The target was a DUF2200 domain-containing protein from Paracoccus.

Target sequence: MTRHQIFTTSFASVYPHYVAKAEKKGRSRAEVDEIILWLTGYSPEQLAARLQDRTDFETFFAQAPRMNPARSLIKGVVCGVQVEEVEDPLMREIRYLDKLIDELAKGKPTEKILRKG

Starting minibinder: MSKEEKKEMRDYLQETADRMEDLKKRSEAAAKAEGSDRLEALHSNLEGSFFPTLMRIYDFQEALQ

Computed backbone of the complex, before any changes:
């Protein structure tokens, strides 16, 4: 029950932290947006709407037009967690996003970050 | 650490996470009650700032299993 409450966090409240993490390493907001659009199938206009209406994480992923099936190719560790071993589906989507932003911040080229399925 | 010590730490971490989630709810309610754009912005900052910390709290708990 209490762990579920983290998923009610507004995506818009966290989005600036993803952008700041990337920008601190010389990457751009446009690259962060590109990752989000790749992961979720949202258009740029749909992403802007979800930021404006302050959609929570649970709803943000649930309303995604098409979660990219190539996201299952995302492997490895972020913050001490092996992404492919996360059991909770919603937490796993969050960890996928976290992993991709971490790769961006560590200098990986976008074409390597956006897995080809 | 003993199994009992690990459980006590996991419980402490959970209590902290629960308090942070409750604060998020209370700050939202306060912003609405006052009808204040400034309080709404401060609530949003708390919410966004707490998220990575809450994730780390859950990571710490998992590591103490």
């Amino acid at each position: 029950m209490t762990r579920h409450q983290i998923f009610t966090t507004s995506f818009a409240s966290v989005y600036p932290h993803y952008v700041a993490k990337a920008e601190k390493k010389g990457r751009s907001r446009a690259e962060v947006d590109e990752i989000i659009l790749w992961l979720t199938g949202y258009s740029p206009e749909q992403l802007a709407a979800r930021l404006q209406d302050r959609t929570d994480f649970e709803t943000f992923f649930a309303q995604a037009p098409r979660m990219n099936p190539a996201r299952s190719l995302i492997k490895g560790v972020v913050c001490g967690v092996q992404v492919e071993e996360v059991e909770d589906p919603l937490m796993r989507e969050i960890r996928y996003l976290d992993k991709l932003i971490d790769e961006l911040a560590k200098g990986k080229p976008t074409e390597k970050i956006l897995r080809k399925g | 650490m003993s199994k009992e010590e690990k459980k006590e730490m996991r419980d402490y971490l959970q209590e902290t996470a629960d308090r942070m989630e409750d604060l998020k709810k209370r700050s939202e309610a306060a912003a609405k009650a006052e009808g204040s754009d400034r309080l709404e912005a401060l609530h949003s900052n708390l919410e966004g700032s707490f998220f990575p910390t809450l994730m780390r709290i859950y990571d710490f708990q998992e590591a103490l299993q």

All structures and outcomes described here were predicted by a model, and none was measured.

The first mutant changed S to A at position 27, a site in the binder's first helix with no lasting target contact. By the model, it was about as likely to bind as the starting design, which remained the current lead. Alanine also stayed clear of the target, so the hydroxyl had probably contributed little.

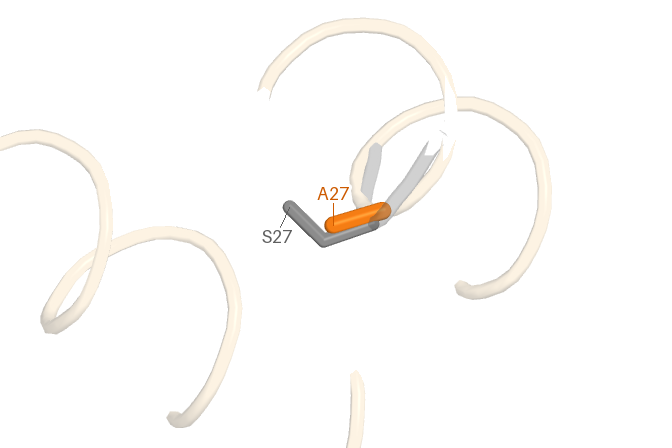
S to A at position 27, with the old side chain gray and the new one orange; target residues, blue in close-ups, are too distant to appear here. In every panel, a dashed line is a polar contact in that particular model; only those that persist from model to model count as bonds in the text.

Two replacements came together in the second helix, L to W at position 54 and M to L at position 55. Both old residues had touched target I6, and the methionine also reached M91 and R95. The model judged this mutant far more likely to bind, and it became the current lead. Binder W54 lay against target T2 and Q5, while binder L55 kept target I6 and M91. The first helix gained hydrogen bonds to target T2 and Q5 and lost others to I6 and T9. The broad indole plausibly covered the target's N-terminal segment better, though neither replacement was tested alone.

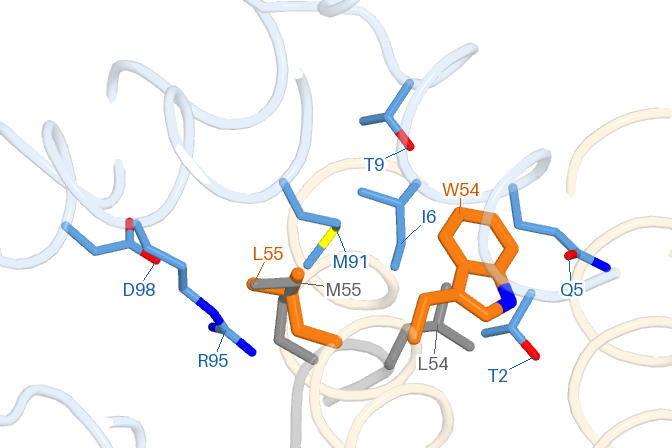
L to W at position 54 and M to L at position 55, with target T2, Q5, I6, M91 and R95.

Next came P to F at position 52, where the second helix's proline had made no steady contact. Binding was more likely, by the model, and the replacement was carried forward. The new ring rested on target V14, H17 and Y18. It probably covered an unused hydrophobic and aromatic patch, and removing proline may also have steadied the helix.

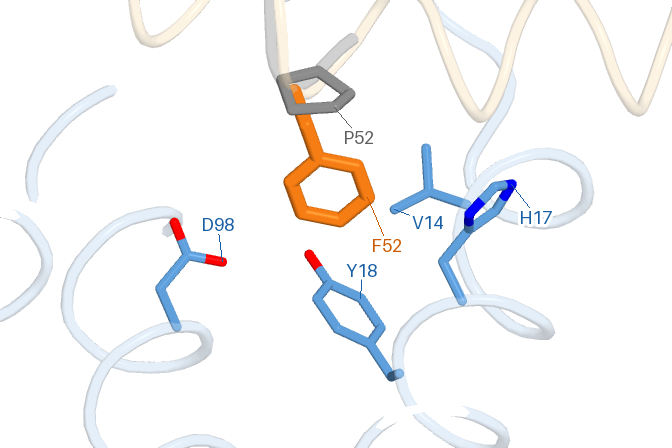
P to F at position 52, beside target V14, H17 and Y18.

F to P at position 52 was combined with D to R at position 59. The phenylalanine had covered target V14, H17 and Y18, and the aspartate had formed a salt bridge with target R95. This mutant was far less likely to bind, by the model, which could not place it reliably. Since earlier designs had docked with proline at 52, the charge reversal facing target R95 probably compounded the loss of the ring.

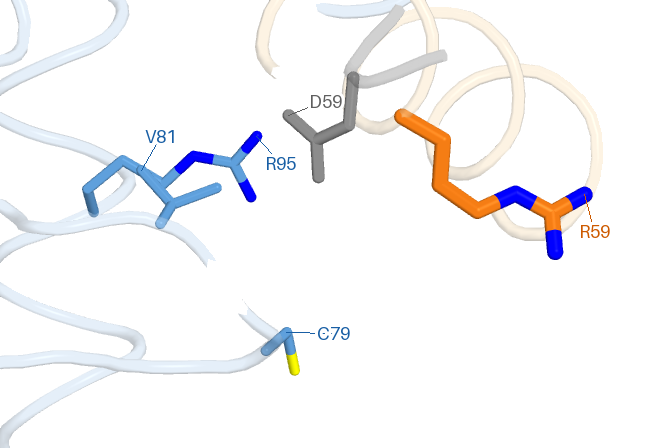
D to R at position 59, laid onto the earlier design's pose near target C79, V81 and R95.

W to Y at position 54 exchanged the ring that lay across target T2, Q5 and I6. The model found binding less likely, so tryptophan stayed. Tyrosine reached the same residues, but hydrogen bonds from binder A17 and E21 to target Q5 disappeared, as did a salt bridge from binder E40 to target R54. The smaller ring may have covered this surface less fully.

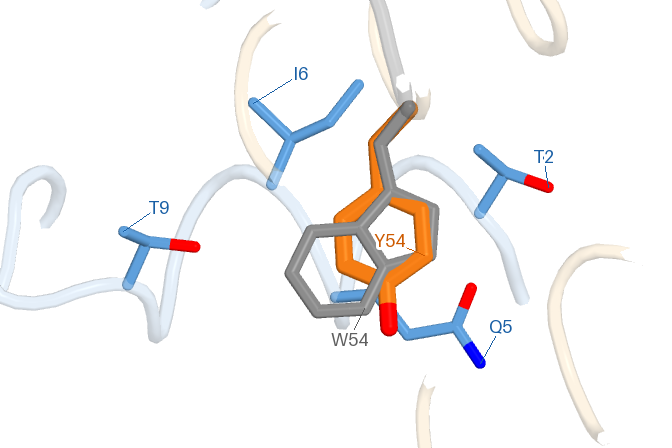
W to Y at position 54, with target T2, Q5, I6 and T9.

L to V at position 55 shortened a side chain that touched target I6 and M91. The predicted likelihood of binding hardly moved, and the current lead was kept. Valine retained only target I6, suggesting that the position tolerated a smaller aliphatic group. The polar links from binder A17 and E40 vanished here too, apparently at little cost.

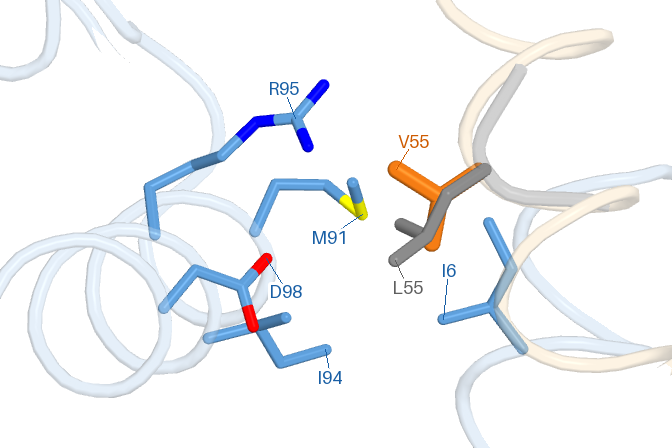
L to V at position 55, near target I6, M91 and I94.

Further along the second helix, I to Q at position 57 replaced a residue that leaned on target T2. By the model, the mutant was far less likely to bind. No dependable pose emerged, leaving no new contacts to inspect. A polar amide may have been a poor substitute where isoleucine supplied nonpolar packing.

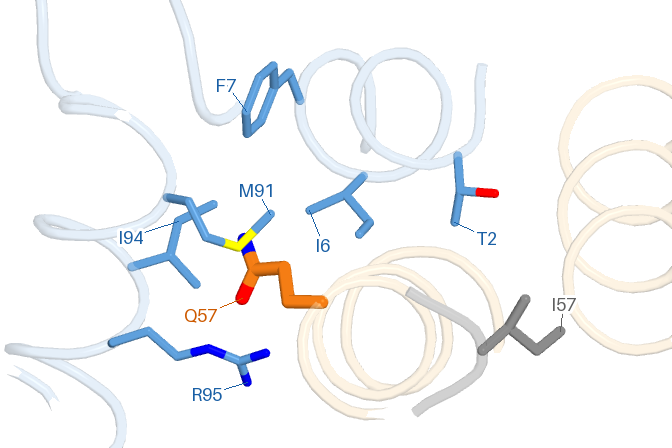
I to Q at position 57, laid onto the earlier design's pose, with target T2, I6, F7 and M91.

In the first helix, A to Q at position 17 accompanied D to Y at position 18. Both old residues had hydrogen-bonded to target Q5, the alanine through its backbone. The pair made binding far less likely in the model. The glutamine found no stable partner, the tyrosine met target A20 and K24, and binder Q14 lost target M1 and T2. These contacts suggested that the added bulk had displaced the binder, without showing which replacement was responsible.

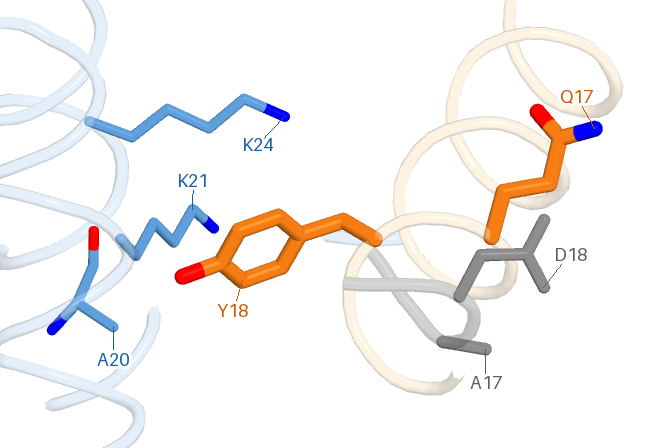
A to Q at position 17 and D to Y at position 18, with the old binder laid onto the new pose near target A20, K21 and K24.

Another mutant joined E to D at position 21 with G to S at position 48. The glutamate, in the first helix, had packed against and hydrogen-bonded to target Q5; the glycine, in the second, had only grazed target S13, V14 and H17. The model rated it far less likely to bind. Aspartate lost hold of the target, while serine touched target S13 and bonded to H17. New first-helix contacts with target H17, K21 and C79 pointed to a different docking arrangement. Shorter reach at 21, crowding at 48, or both could have caused it.

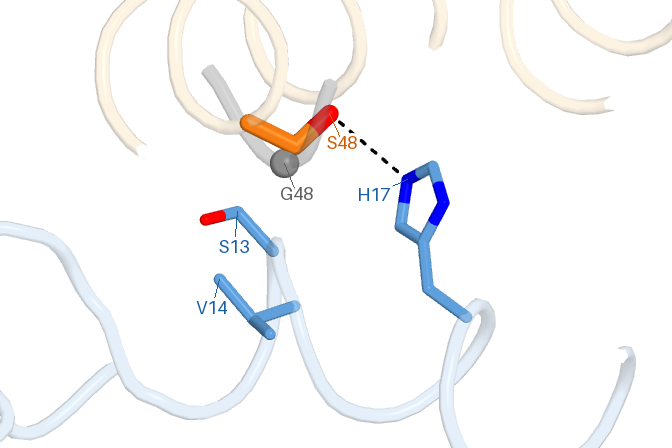
G to S at position 48, facing target S13, V14 and H17.

E to Y at position 47 altered a second-helix residue that lay along target T9, S10 and S13, hydrogen-bonding to S13 and the backbone of S10. Predicted binding became far less likely, and the binder's placement was uncertain. A carboxylate suits backbone amide and hydroxyl donors, and a bulky neutral ring probably could not reproduce that arrangement.

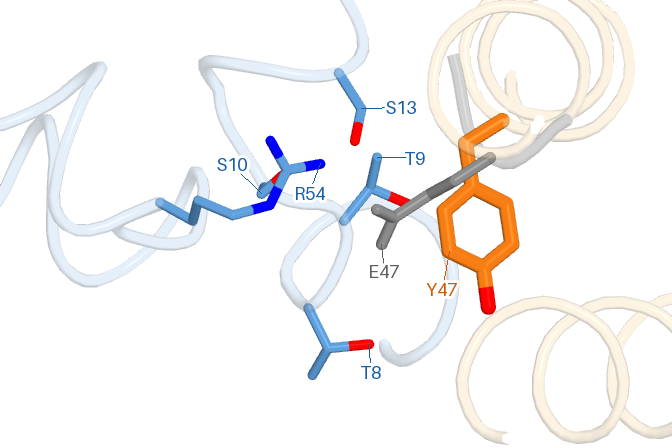
E to Y at position 47, with target T9, S10, S13 and R54.

A to Q at position 17 was then made alone, at the alanine whose backbone bonded to target Q5. This mutant too was far less likely to bind, by the model. Glutamine pressed against target T2, while binder Q14 lost target M1 and T2 and binder D18 lost its bond to target Q5. The replacement was thus harmful by itself, probably because a long side chain pushed the first helix away from the target's N-terminus.

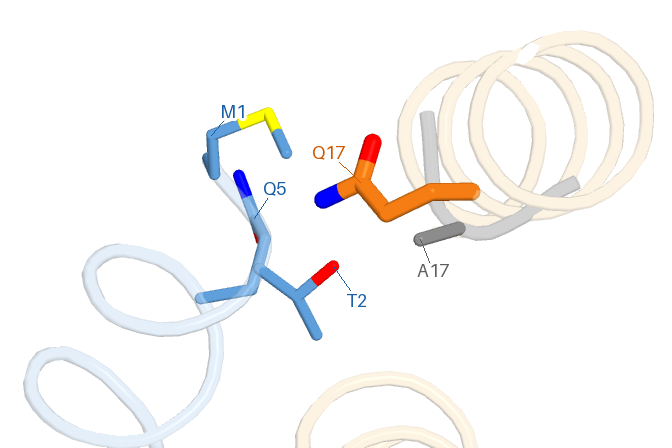
A to Q at position 17, beside target M1, T2 and Q5.

E to N at position 21 put a shorter, neutral side chain where glutamate had touched and hydrogen-bonded to target Q5. The result was less likely to bind, according to the model. Asparagine still touched target Q5 but made no hydrogen bond. As aspartate had also lacked that bond in the earlier pair, glutamate's reach seemed to matter.

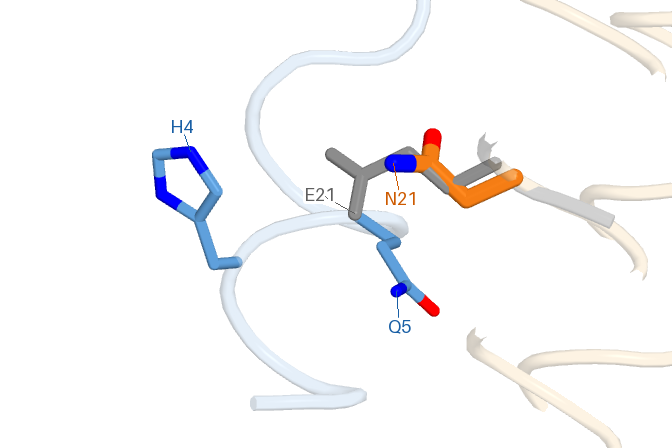
E to N at position 21, next to target H4 and Q5.

S to H at position 49 was paired with R to F at position 56, both in the second helix. The serine had brushed target H17, and the arginine had bonded to the backbone of target C79. By the model, binding was far less likely. Histidine remained only in marginal contact with target H17, phenylalanine found no partner, and binder Q14 again lost target M1 and T2. Losing arginine's long polar reach was a plausible cause, but the histidine could not be excluded.

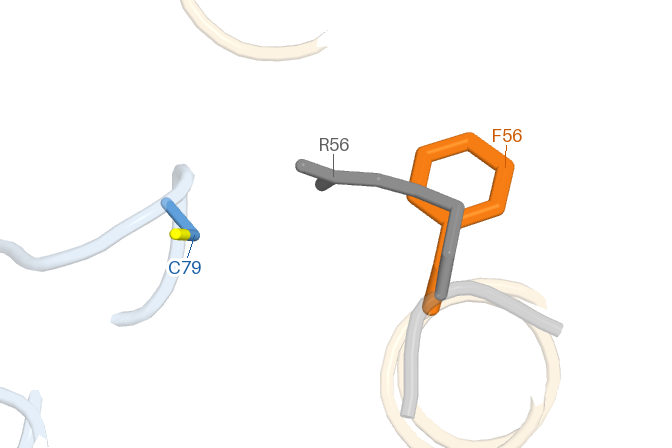
R to F at position 56, near target C79.

F to M at position 60 changed a residue late in the second helix that had no persistent target contact. The model found this mutant more likely to bind, and it became the current lead, retaining binder F52, W54 and L55. Methionine did not engage the target either, and the polar links from binder A17 and E40 dropped out. The contacts did not explain the gain; a change in the binder's own packing was one possibility.

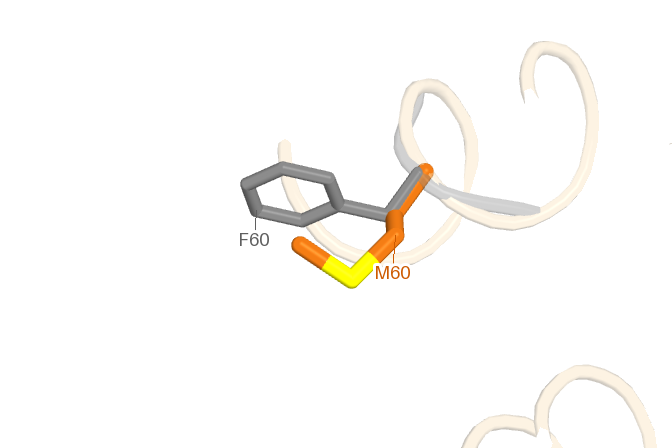
F to M at position 60, with no target residue near enough to be drawn.

A to L at position 17 enlarged a residue that now only skimmed target T2 and Q5. Compared with the current lead, the mutant was far less likely to bind in the model. Leucine settled against target T2, but binder Q14 lost a hydrogen bond to that residue and binder W54 lost its packing there. Binder D18 also lost its bond to target Q5. With polar and nonpolar replacements faring alike, size was the probable problem.

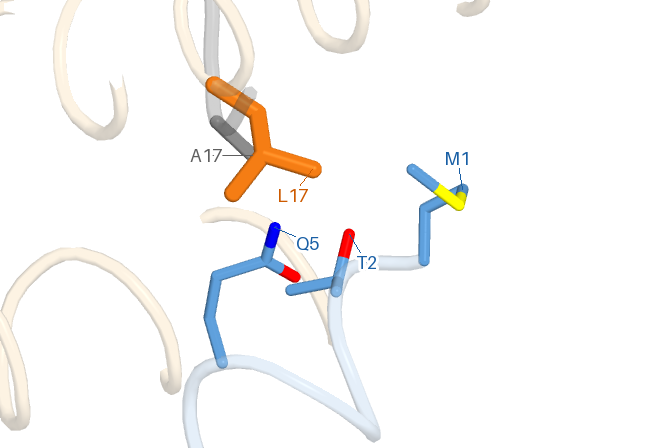
A to L at position 17, beside target M1, T2 and Q5.

F to M at position 51 replaced a second-helix ring nestled among target I6, T9, V14, F57 and I94. The model judged binding far less likely. Methionine kept all those partners except T9, while hydrogen bonds to target T2, Q5 and S13 were lost elsewhere. A rigid ring probably filled this hydrophobic pocket and positioned the binder better than a flexible chain could.

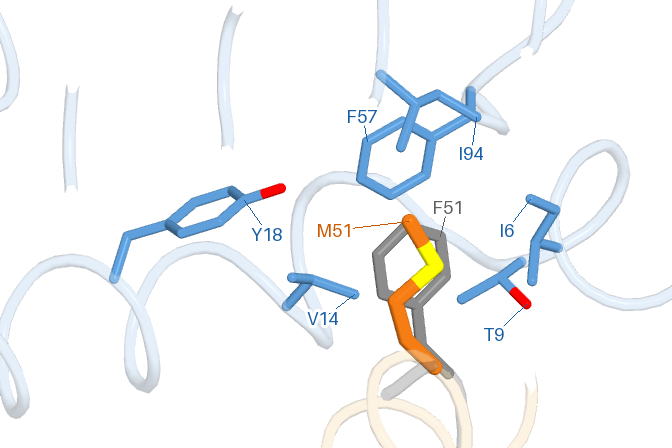
F to M at position 51, among target I6, T9, V14, F57 and I94.

W to Y at position 54 returned alongside I to Y at position 57. The tryptophan had spanned target T2, Q5 and I6, and the isoleucine had touched target T2. Together they left the mutant far less likely to bind, by the model. Binder Y54 kept only target Q5 and I6, binder Y57 scarcely reached target T2, and hydrogen bonds to target Q5 and S13 were lost. Tyrosine at 54 had cost less by itself in an earlier lead, so the replacement at 57 probably added to the harm.

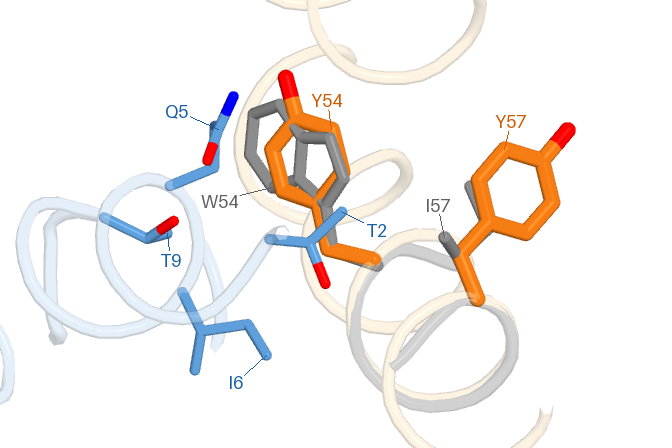
W to Y at position 54 and I to Y at position 57, with target T2, Q5, I6 and T9.

Q to N at position 14 was combined with L to W at position 55. The first-helix glutamine had touched target M1 and hydrogen-bonded to T2, while the leucine lay against target I6, M91 and I94. By the model, this mutant was less likely to bind. Asparagine made only glancing contact with target M1 and T2, whereas tryptophan kept leucine's partners and added target R95. The shorter amide probably could not reach its hydrogen-bond partners, although bulk at 55 may also have contributed.

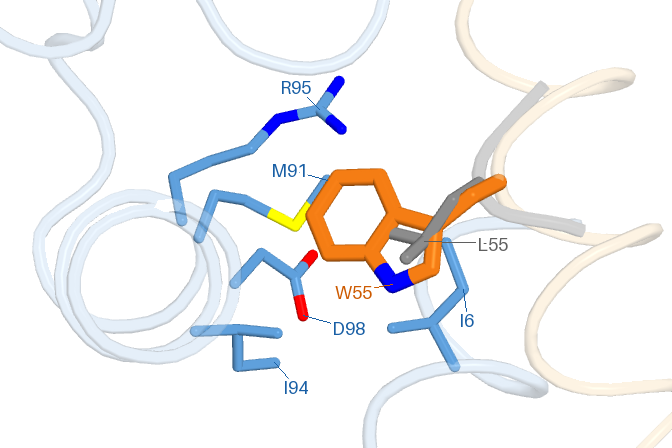
L to W at position 55, near target I6, M91, I94 and R95.

F to E at position 51 substituted a carboxylate for the ring surrounded by target I6, T9, V14, F57 and I94. The mutant was far less likely to bind, by the model, and no convincing complex formed. Burying a charge among mostly nonpolar residues was presumably costly, on top of losing the ring that methionine had also failed to replace.

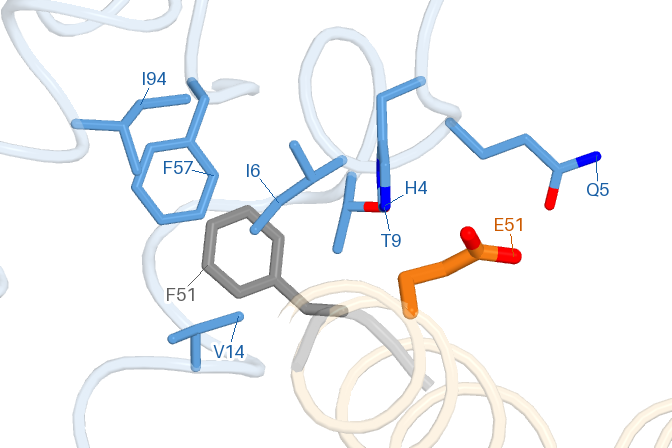
F to E at position 51, with target I6, T9, V14, F57 and I94.

The best design overall carried P to F at position 52, L to W at position 54, M to L at position 55 and F to M at position 60. By the model, it was far more likely to bind than the starting design, and its interface was predicted with confidence.

Final sequence: MSKEEKKEMRDYLQETADRMEDLKKRSEAAAKAEGSDRLEALHSNLEGSFFFTWLRIYDMQEALQ

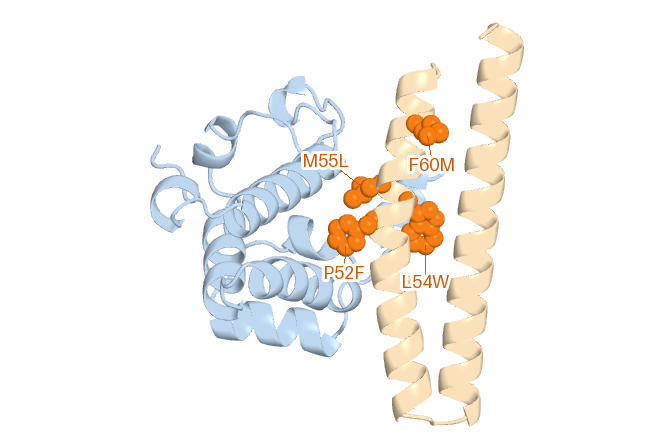
The whole final complex, with the target pale blue, the binder pale orange and the side chains that differ from the start as orange spheres.

The predictions favored a hydrophobic center on the binder's second helix. Phenylalanine at 51 suited the pocket formed by target I6, T9, V14, F57 and I94, and another at 52 covered target V14, H17 and Y18. Tryptophan was preferred to tyrosine at 54, over target T2, Q5 and I6. Position 55 accepted leucine or valine against target I6, and isoleucine at 57 suited target T2. Methionine at 60 helped without any steady target contact.

Around that center, the predictions favored polar side chains long enough to reach their partners: binder Q14 for target T2, binder E21 for target Q5, and binder E47 for target S10, S13 and R54. They also supported keeping binder D18 near target Q5, binder R56 near target C79 and binder D59 opposite target R95, although these, like binder Q14, were changed only in pairs. They disfavored a large side chain in place of alanine at 17, a flexible or charged one at 51, tyrosine at 47, glutamine at 57, shortened polar contacts and, probably, a positive charge at 59.